Substitutions in a minibinder against a 2OG-Fe(II) oxygenase

Target 2OG-Fe(II) oxygenase: MKGEWCYFQGHFSPETCERILALAQRIPDQQAVMGKGGDNKDLSHRRSRVRFIQVNDPDFQFLFDEVWRLGLVANRDWFNFHITNLSYIQLAEYDASYEGKYDRHHDVFWMNGDPHYHRKLTVIVQLTDPAEYDGGDFELYDLGGAYPDKQAIRTQGTVFVFPSFVPHALRPVTRGRRHSLAVWFDGPKWR

Starting binder: QNFFFFFFFYDFDDEEEMIEFIEDLIYYYKNSDLSESSRRRLRELIEDYFELFLEIYGLDLDEFF

Here is the predicted structure of the unmutated complex.
């Protein structure tokens, strides 16, 4: 592993970011939960509305293809994990009206009911123009080296990649509304 | 302490599944070429999961030493 994060600054155009948001409007949102399979709505820790974009949705094939390609490039160049799948994309809303946030956590968990099949990479896509909201900084914690430039990863269309064991948070949104995509790349146990 | 709170709200289906998951993480910790910071972070997360496992299933740490 050559580093603890990387990003593709401004990879998606503003037009593409807006198109993703428009296409997703037909997908019902729901209160974000913590943990698999439960109705765990701890609002002291996570306040977000989410939409689940399914891998077989033809309107989003272009998005899955590009995110998969970028994740494989990042993995090849920086992380070298065994990655075999991407199942869905989570579109997250964080709004100042409910003080949208997600406190410090990591994303390590097993998937598909198989304890030997793990989340490996977390990918965040910044969809919202940063001028449209205040607060809402995305932060990584406990890095051994350099930290990412907050303004670079806040740039609309930026694709930000880090190992799922890296602790991270979204600071409270204090004005406006932030949308982002969260994507997890999975595979057999780390090696 | 946020990691313990976060883990407490995860829905674990099977004691055997959770121990197998923890064992896989321990294997990676011992055999990976991660940086010292990443290795330390992985160890802390493994310890958190192991403590959660013992708490959920009512096991005493002394049973493993």
């Amino acid at each position: 592993m050559k580093g603890e994060w990387c990003y593709f600054q401004g990879h998606f155009s503003p037009e593409t970011c807006e198109r993703i948001l428009a296409l997703a409007q037909r997908i019902p949102d729901q209160q974000a939960v913590m943990g698999k399979g439960g109705d765990n709505k701890d609002l002291s820790h996570r306040r977000s509305r989410v939409r689940f974009i399914q891998v077989n949705d033809p309107d989003f094939q272009f998005l899955f293809d590009e995110v998969w390609r970028l994740g494989l490039v990042a993995n090849r160049d920086w992380f070298n994990f065994h990655i075999t799948n991407l199942s869905y994309i989570q579109l997250a809303e964080y709004d100042a009206s409910y003080e949208g946030k997600y406190d410090r956590h990591h994303d390590v968990f097993w998937m598909n009911g198989d304890p030997h099949y793990h989340r490996k990479l977390t990918v965040i896509v910044q969809l919202t123009d940063p001028a449209e909201y205040d607060g809402g900084d995305f932060e990584l914690y406990d890095l051994g080296g350099a930290y990412p430039d907050k303004q670079a990863i806040r740039t609309q269309g930026t694709v930000f990649v880090f190992p799922s064991f890296v602790p991270h948070a979204l600071r409270p949104v204090t004005r406006g509304r932030r949308h982002s995509l969260a994507v997890w790349f999975d595979g057999p146990k780390w090696r | 302490q946020n990691f313990f709170f976060f883990f407490f709200f995860y829905d674990f289906d099977d004691e055997e599944e959770m121990i197998e998951f923890i064992e896989d993480l321990i294997y990676y910790y011992k055999n990976s070429d991660l940086s010292e910071s990443s290795r330390r972070r992985l160890r802390e997360l493994i310890e958190d999961y192991f403590e959660l496992f013992l708490e959920i299933y009512g096991l005493d740490l002394d049973e493993f030493f």

Every structure and every verdict on binding here is a computed prediction, not a measurement.

Step 1, Y10R/E20D, makes no appreciable difference in silico. Tyr10, in the binder's first helix, packs against target Gly35 and Phe109, whereas arginine finds no stable partner. In the second helix, the shorter Asp20 keeps the glutamate's contacts with target Pro115 and His116. The tyrosine's packing appears dispensable. The starting design remains the parent sequence.

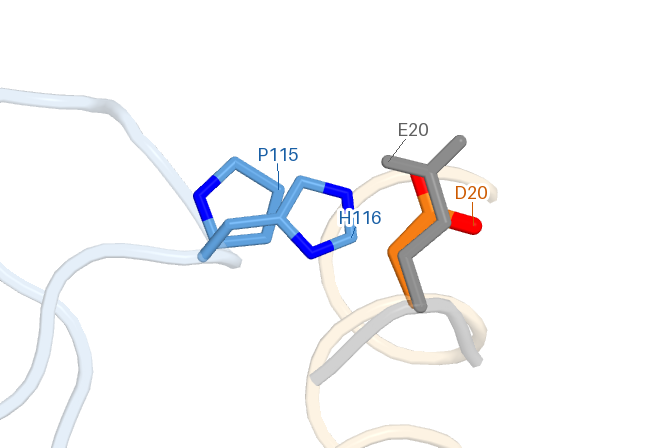
E20D beside target Pro115 and His116, with the old side chain gray, the new one orange and target residues blue. Throughout, dashed lines are the polar contacts of just the one model drawn; a bond that most other predictions lack is treated as absent in the text.

Step 2, S37G/L45I, gives a predicted loss and is dropped. In the binder's third helix, Ser37 hydrogen-bonds to target Glu4 and the Gly144 backbone, while Leu45 rests on target His106, Val108 and Phe165. Glycine removes the hydroxyl and tends to loosen helices, and isoleucine branches closer to the backbone. Either could matter, but the variant cannot be placed reliably.

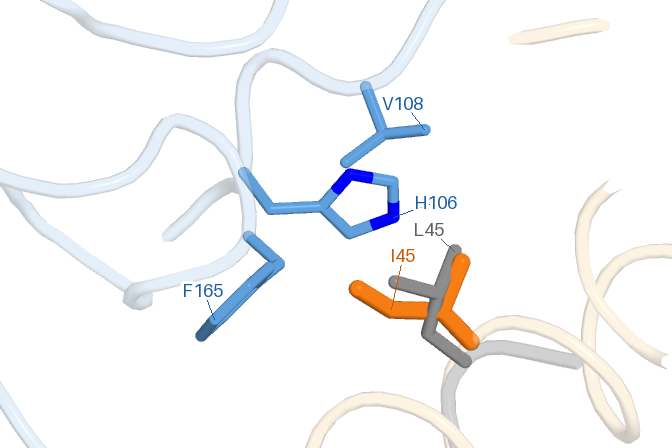
L45I with target His106, Val108 and Phe165.

In step 3, D11L/L45V outperforms the parent sequence in silico and replaces it. Binder Asp11 touches target Lys36, while Leu11 has no consistent contact. The smaller Val45 still reaches target His106, Val108 and Phe165. Valine may fit this patch more comfortably, but the contacts do not explain the gain or assign it to either substitution.

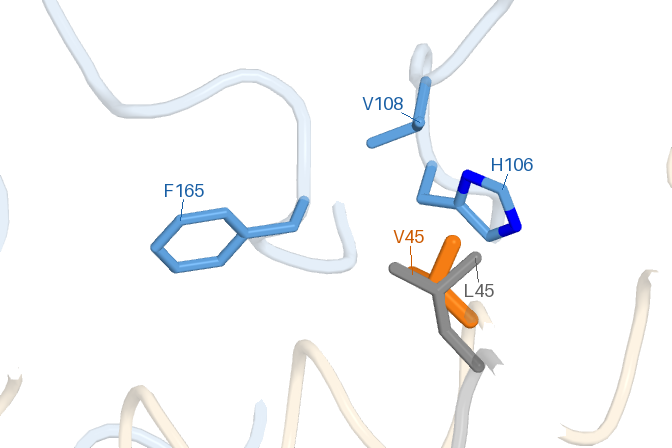
L45V with target His106, Val108 and Phe165.

Step 4, N2M/F21L, underperforms in silico and is set aside. Binder Asn2 has no regular partner, but Phe21 lies against target Val108, Phe109, Trp110, Pro115 and His118. Leucine lacks the broad ring that covers this largely nonpolar surface, making F21L the likelier cause, though the variant's position is uncertain.

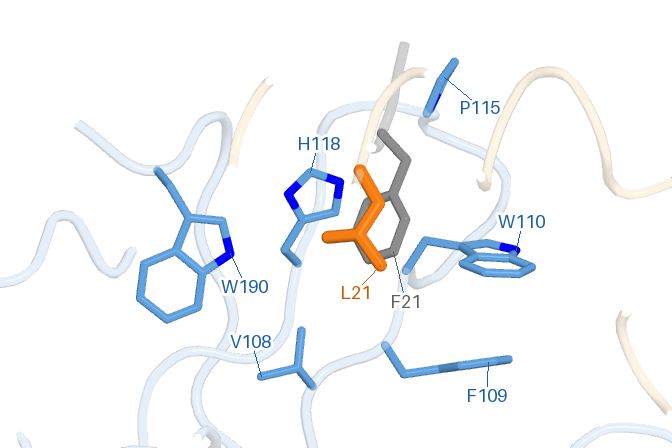
F21L among target Val108, Phe109, Trp110, Pro115, His118 and Trp190.

Step 5, S37H/V45W, brings a large predicted loss, so the parent sequence stays. No dependable pose emerges. Histidine may be unable to reproduce the hydrogen bonds from binder Ser37 to target Glu4 and Gly144, and tryptophan may be too bulky for the spot Val45 occupies against target His106, Val108 and Phe165.

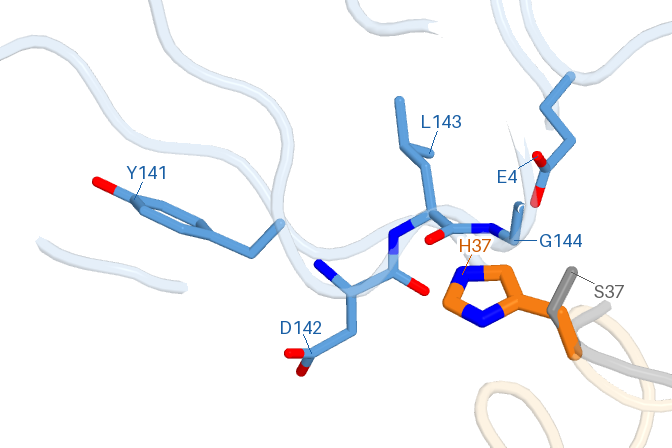
S37H, with the variant overlaid on the parent pose, near target Glu4, Tyr141, Asp142, Leu143 and Gly144.

At step 6, F21L/L25T underperforms badly in silico and is discarded. The binder again gives up the Phe21 ring, and Leu25, a helical turn away and touching target Val108, becomes smaller and more polar. The docking is unresolved, but thinning both side chains plausibly undermines a shared hydrophobic contact.

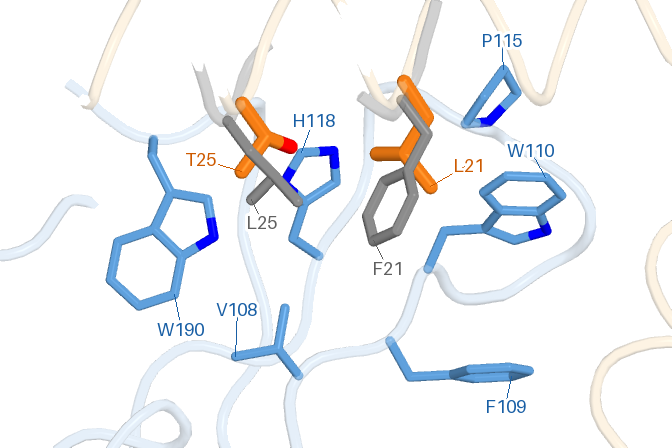
F21L/L25T, overlaid on the parent pose, with target Val108, Phe109, Trp110, Pro115, His118 and Trp190.

Step 7, F8N/S37I, produces a large predicted gain and becomes the parent sequence. Binder Phe8 has no lasting contact, and Asn8 only grazes target Val108. Ile37 trades the serine's hydrogen bonds for packing against target Glu4 and Leu143. The binder shifts: its Leu34 now meets target Phe81, Ser35 hydrogen-bonds to target Glu4, and Ser38 touches target Met1. Nonpolar packing at position 37 may favor this seating, although neither substitution is tested alone.

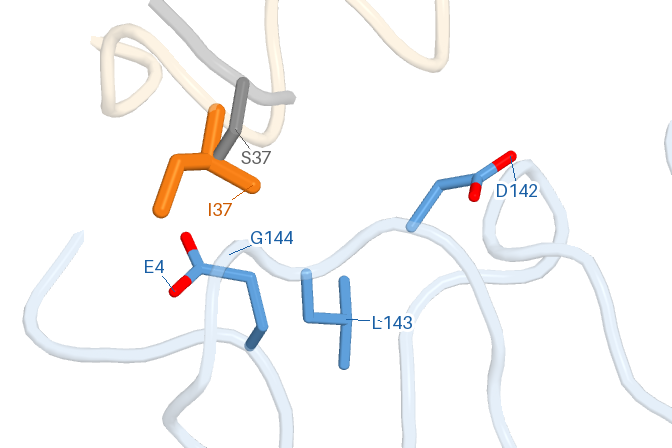
S37I with target Glu4, Asp142, Leu143 and Gly144.

Step 8, L25W/S35L, leads to a steep predicted loss and is not kept. Tryptophan could crowd the place where binder Leu25 meets target Val108, and leucine cannot make the hydrogen bond from the binder's loop residue Ser35 to target Glu4. Without a trustworthy pose, both explanations are tentative.

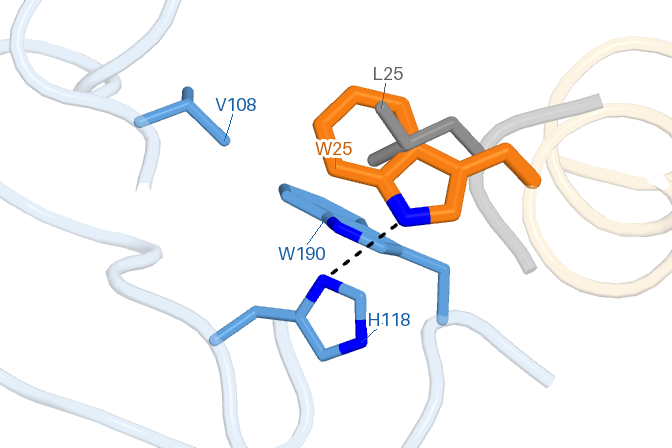
L25W near target Val108, His118 and Trp190.

With Y10E/L11M in step 9, predicted binding is essentially unchanged, as is the parent sequence. Binder Tyr10 only brushes target Lys36 and Asn40, and glutamate makes no persistent contact. Leu11, by now against target Phe109, gives way to a methionine that touches target Lys36. This part of the first helix seems loosely constrained.

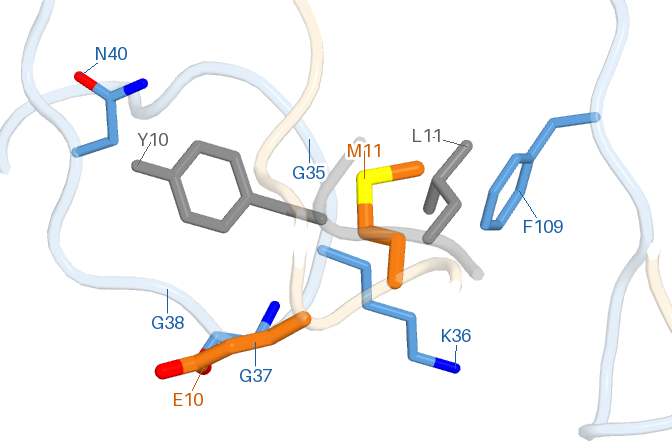
Y10E/L11M near target Gly35, Lys36, Gly37, Gly38, Asn40 and Phe109.

Step 10, F3L/D24K, falls far below the parent sequence in silico and is dropped. Binder Phe3 packs against target His45, Arg104 and His105. Asp24 hydrogen-bonds to target His116 and lies against His118 and Lys189, so a lysine there could both lose the bond and repel Lys189. Losing the Phe3 ring may also contribute, and the modelled complex is too uncertain to tell.

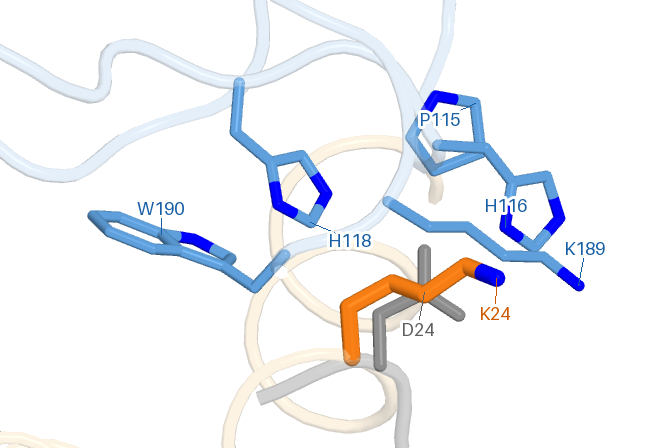
D24K, overlaid on the parent pose, with target Pro115, His116, His118, Lys189 and Trp190.

For step 11, E17F/L25R, the result is a large predicted loss, and the parent sequence stands. Binder Glu17 lies on target Trp110 and Pro115, where a rigid ring might not fit. Arg25 would bring a charge to the nonpolar contact between Leu25 and target Val108, which is probably costly. No reliable arrangement is available to check either idea.

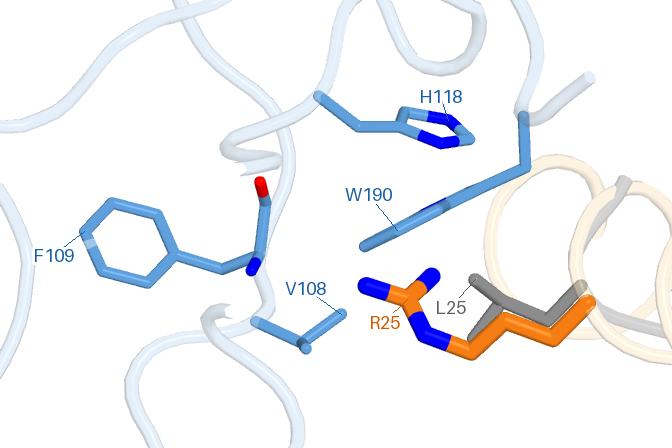
L25R, overlaid on the parent pose, near target Val108, Phe109, His118 and Trp190.

Step 12, Y28Q/V45A, strongly underperforms in silico and goes no further. Glutamine removes the ring that binder Tyr28 sets against target Trp190, and alanine shortens Val45's reach toward target His106, Val108 and Phe165. The variant has no well-defined pose, and reduced packing at either site could be responsible.

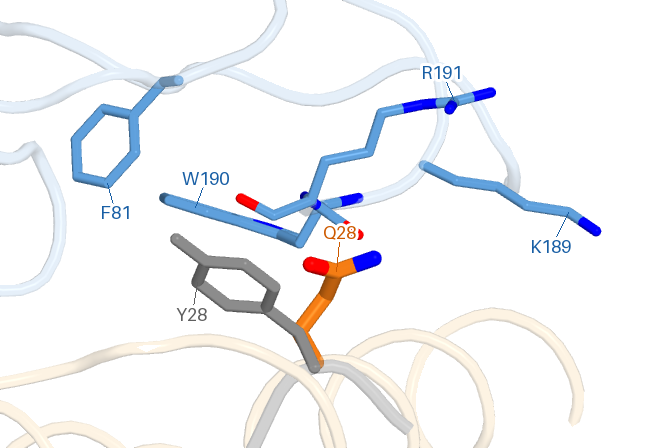
Y28Q, overlaid on the parent pose, with target Phe81, Lys189, Trp190 and Arg191.

Step 13, Y28F/S32G, yields a predicted gain and is carried forward. Binder Phe28 keeps the tyrosine's contact with target Trp190 and also meets Phe81 and Arg191, suggesting that the ring settles better without its hydroxyl. Neither serine nor glycine at loop position 32 steadily touches the target, but binder Asp33 now hydrogen-bonds to the backbone of target Met1, and Ser35 packs against that residue. Glycine's flexibility may therefore share the credit.

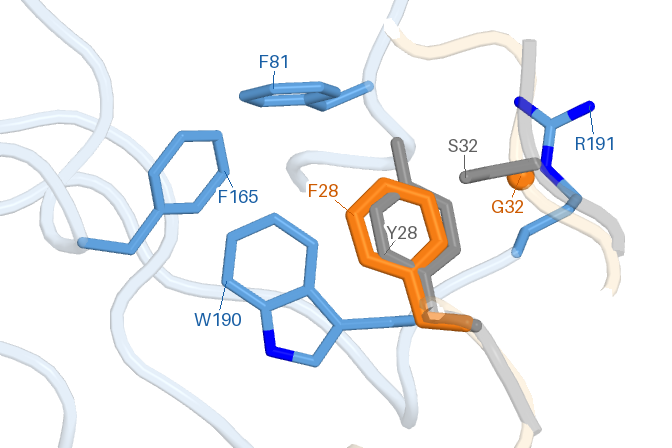
Y28F/S32G with target Phe81, Phe165, Trp190 and Arg191.

Step 14, M18F/S35T, is about neutral in silico and is not adopted. Binder Met18 packs against target Trp110, which Phe18 only skims, and Phe21 loses touch with target Pro115. Thr35 retains a hydroxyl, and with it the hydrogen bond to target Glu4, while also packing against Met1 and Glu4. Both changes may be tolerated, or their effects may cancel.

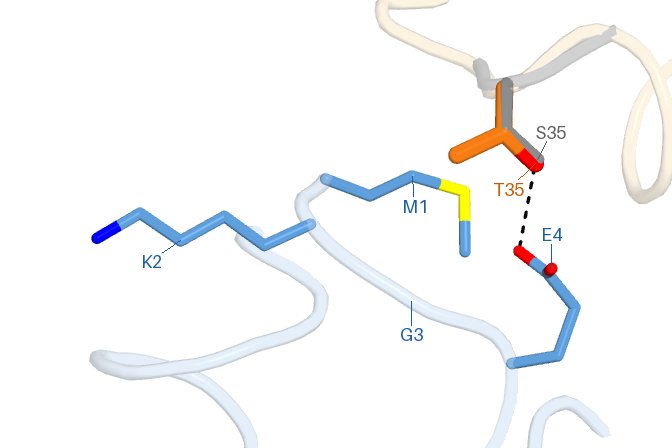
S35T beside target Met1, Lys2, Gly3 and Glu4.

In step 15, L11Y/S38N incurs a large predicted loss and is discarded. Tyr11 does not hold the contact that binder Leu11 makes with target Phe109. Asn38 still touches target Met1 and Phe165 but lacks the serine's hydrogen bond to Glu4. The binder moves, separating its Glu17 from target Trp110 and its Phe28 from target Phe81. A new salt bridge from binder Arg41 to target Glu4 apparently cannot compensate.

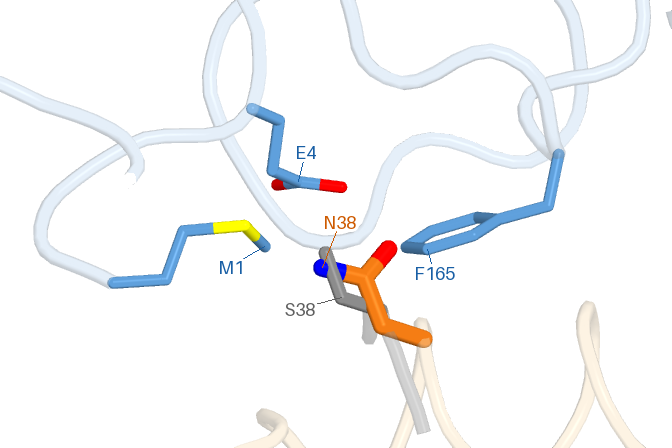
S38N with target Met1, Glu4 and Phe165.

Step 16, F7Y/V45I, underperforms by a wide margin in silico, leaving the parent sequence in place. Binder Phe7 packs against target Phe109, a contact Tyr7 loses. Ile45 keeps the valine's partners, but the pose shifts, pulling binder Ser35 off target Met1 and Ile37 off target Glu4, and bringing binder Arg41 near the likewise positive target Arg104. Either the added hydroxyl or the extra carbon could unsettle the fit.

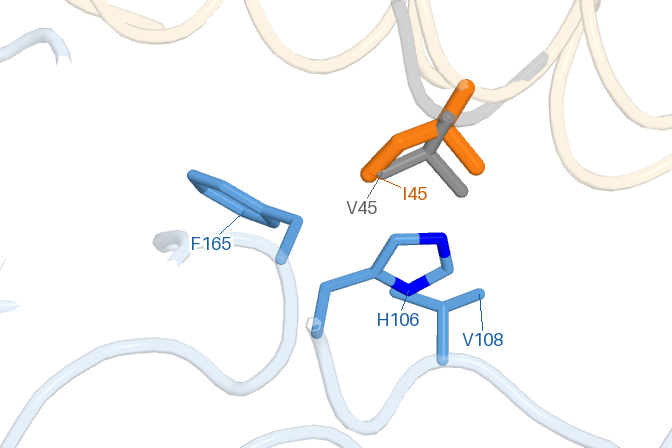
V45I with target His106, Val108 and Phe165.

Step 17, F6A/Y10F, comes out level with the parent sequence in silico and is not retained. Binder Phe6 hydrogen-bonds to target Gly35 backbone to backbone, and Tyr10 touches target Gly35 and Lys36. Neither replacement keeps a stable contact, suggesting that this target loop contributes little to predicted binding.

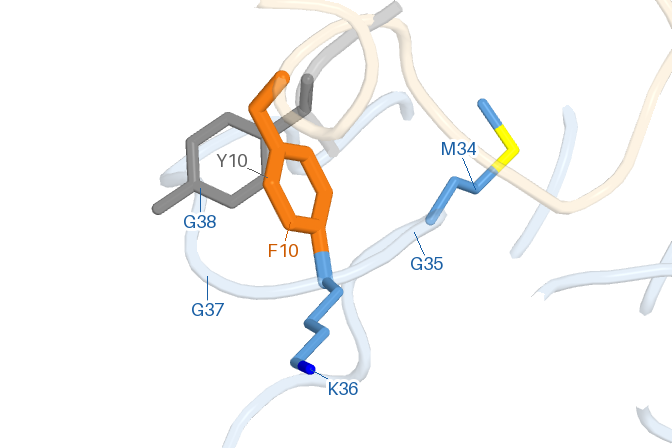
Y10F near target Met34, Gly35, Lys36, Gly37 and Gly38.

The best design is the one from step 13, carrying F8N/D11L/Y28F/S32G/S37I/L45V. It far outperforms the starting binder in silico, and its interface is predicted with confidence.

Final binder: QNFFFFFNFYLFDDEEEMIEFIEDLIYFYKNGDLSEISRRRLREVIEDYFELFLEIYGLDLDEFF

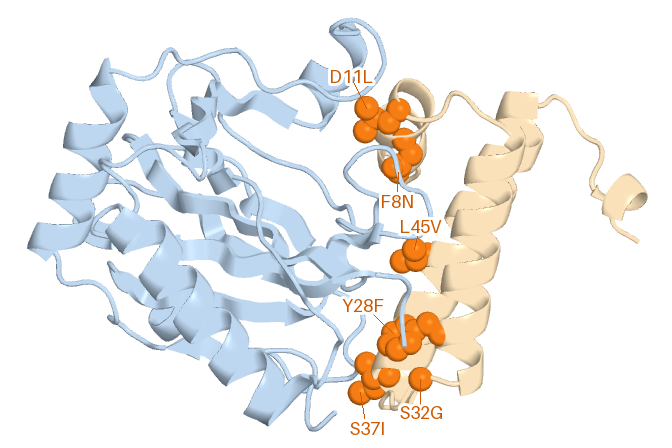
The final complex, with the target pale blue, the binder pale orange and side chains that differ from the start as orange spheres.

The predictions favor a binder that engages this target mainly through its second and third helices and the loop between them, though paired substitutions leave each individual preference an inference. On the second helix, they favor Phe21 over target Val108, Phe109 and Trp110, Leu25 against Val108 and Trp190, and Phe28 against Phe81, Trp190 and Arg191. Next to this hydrophobic stripe, the binder's acidic Asp24 suits target His116, His118 and Lys189.

Further along, the models prefer small hydroxyl side chains at binder positions 35 and 38 for target Glu4, isoleucine at 37 against target Leu143, and a compact valine at 45 against target His106, Val108 and Phe165. On the first helix, Phe7 and Leu11 cover target Phe109, while positions 6 and 10 appear permissive.

The changes to avoid, judging by the predicted losses they accompany, are removing the ring at binder position 21 or 28, placing lysine at 24, making 25 polar, charged or bulky, and giving up the hydroxyl at 35 or 38. The same caution applies to glycine or histidine at 37, tyrosine at 7 or 11, and alanine, isoleucine or tryptophan at 45.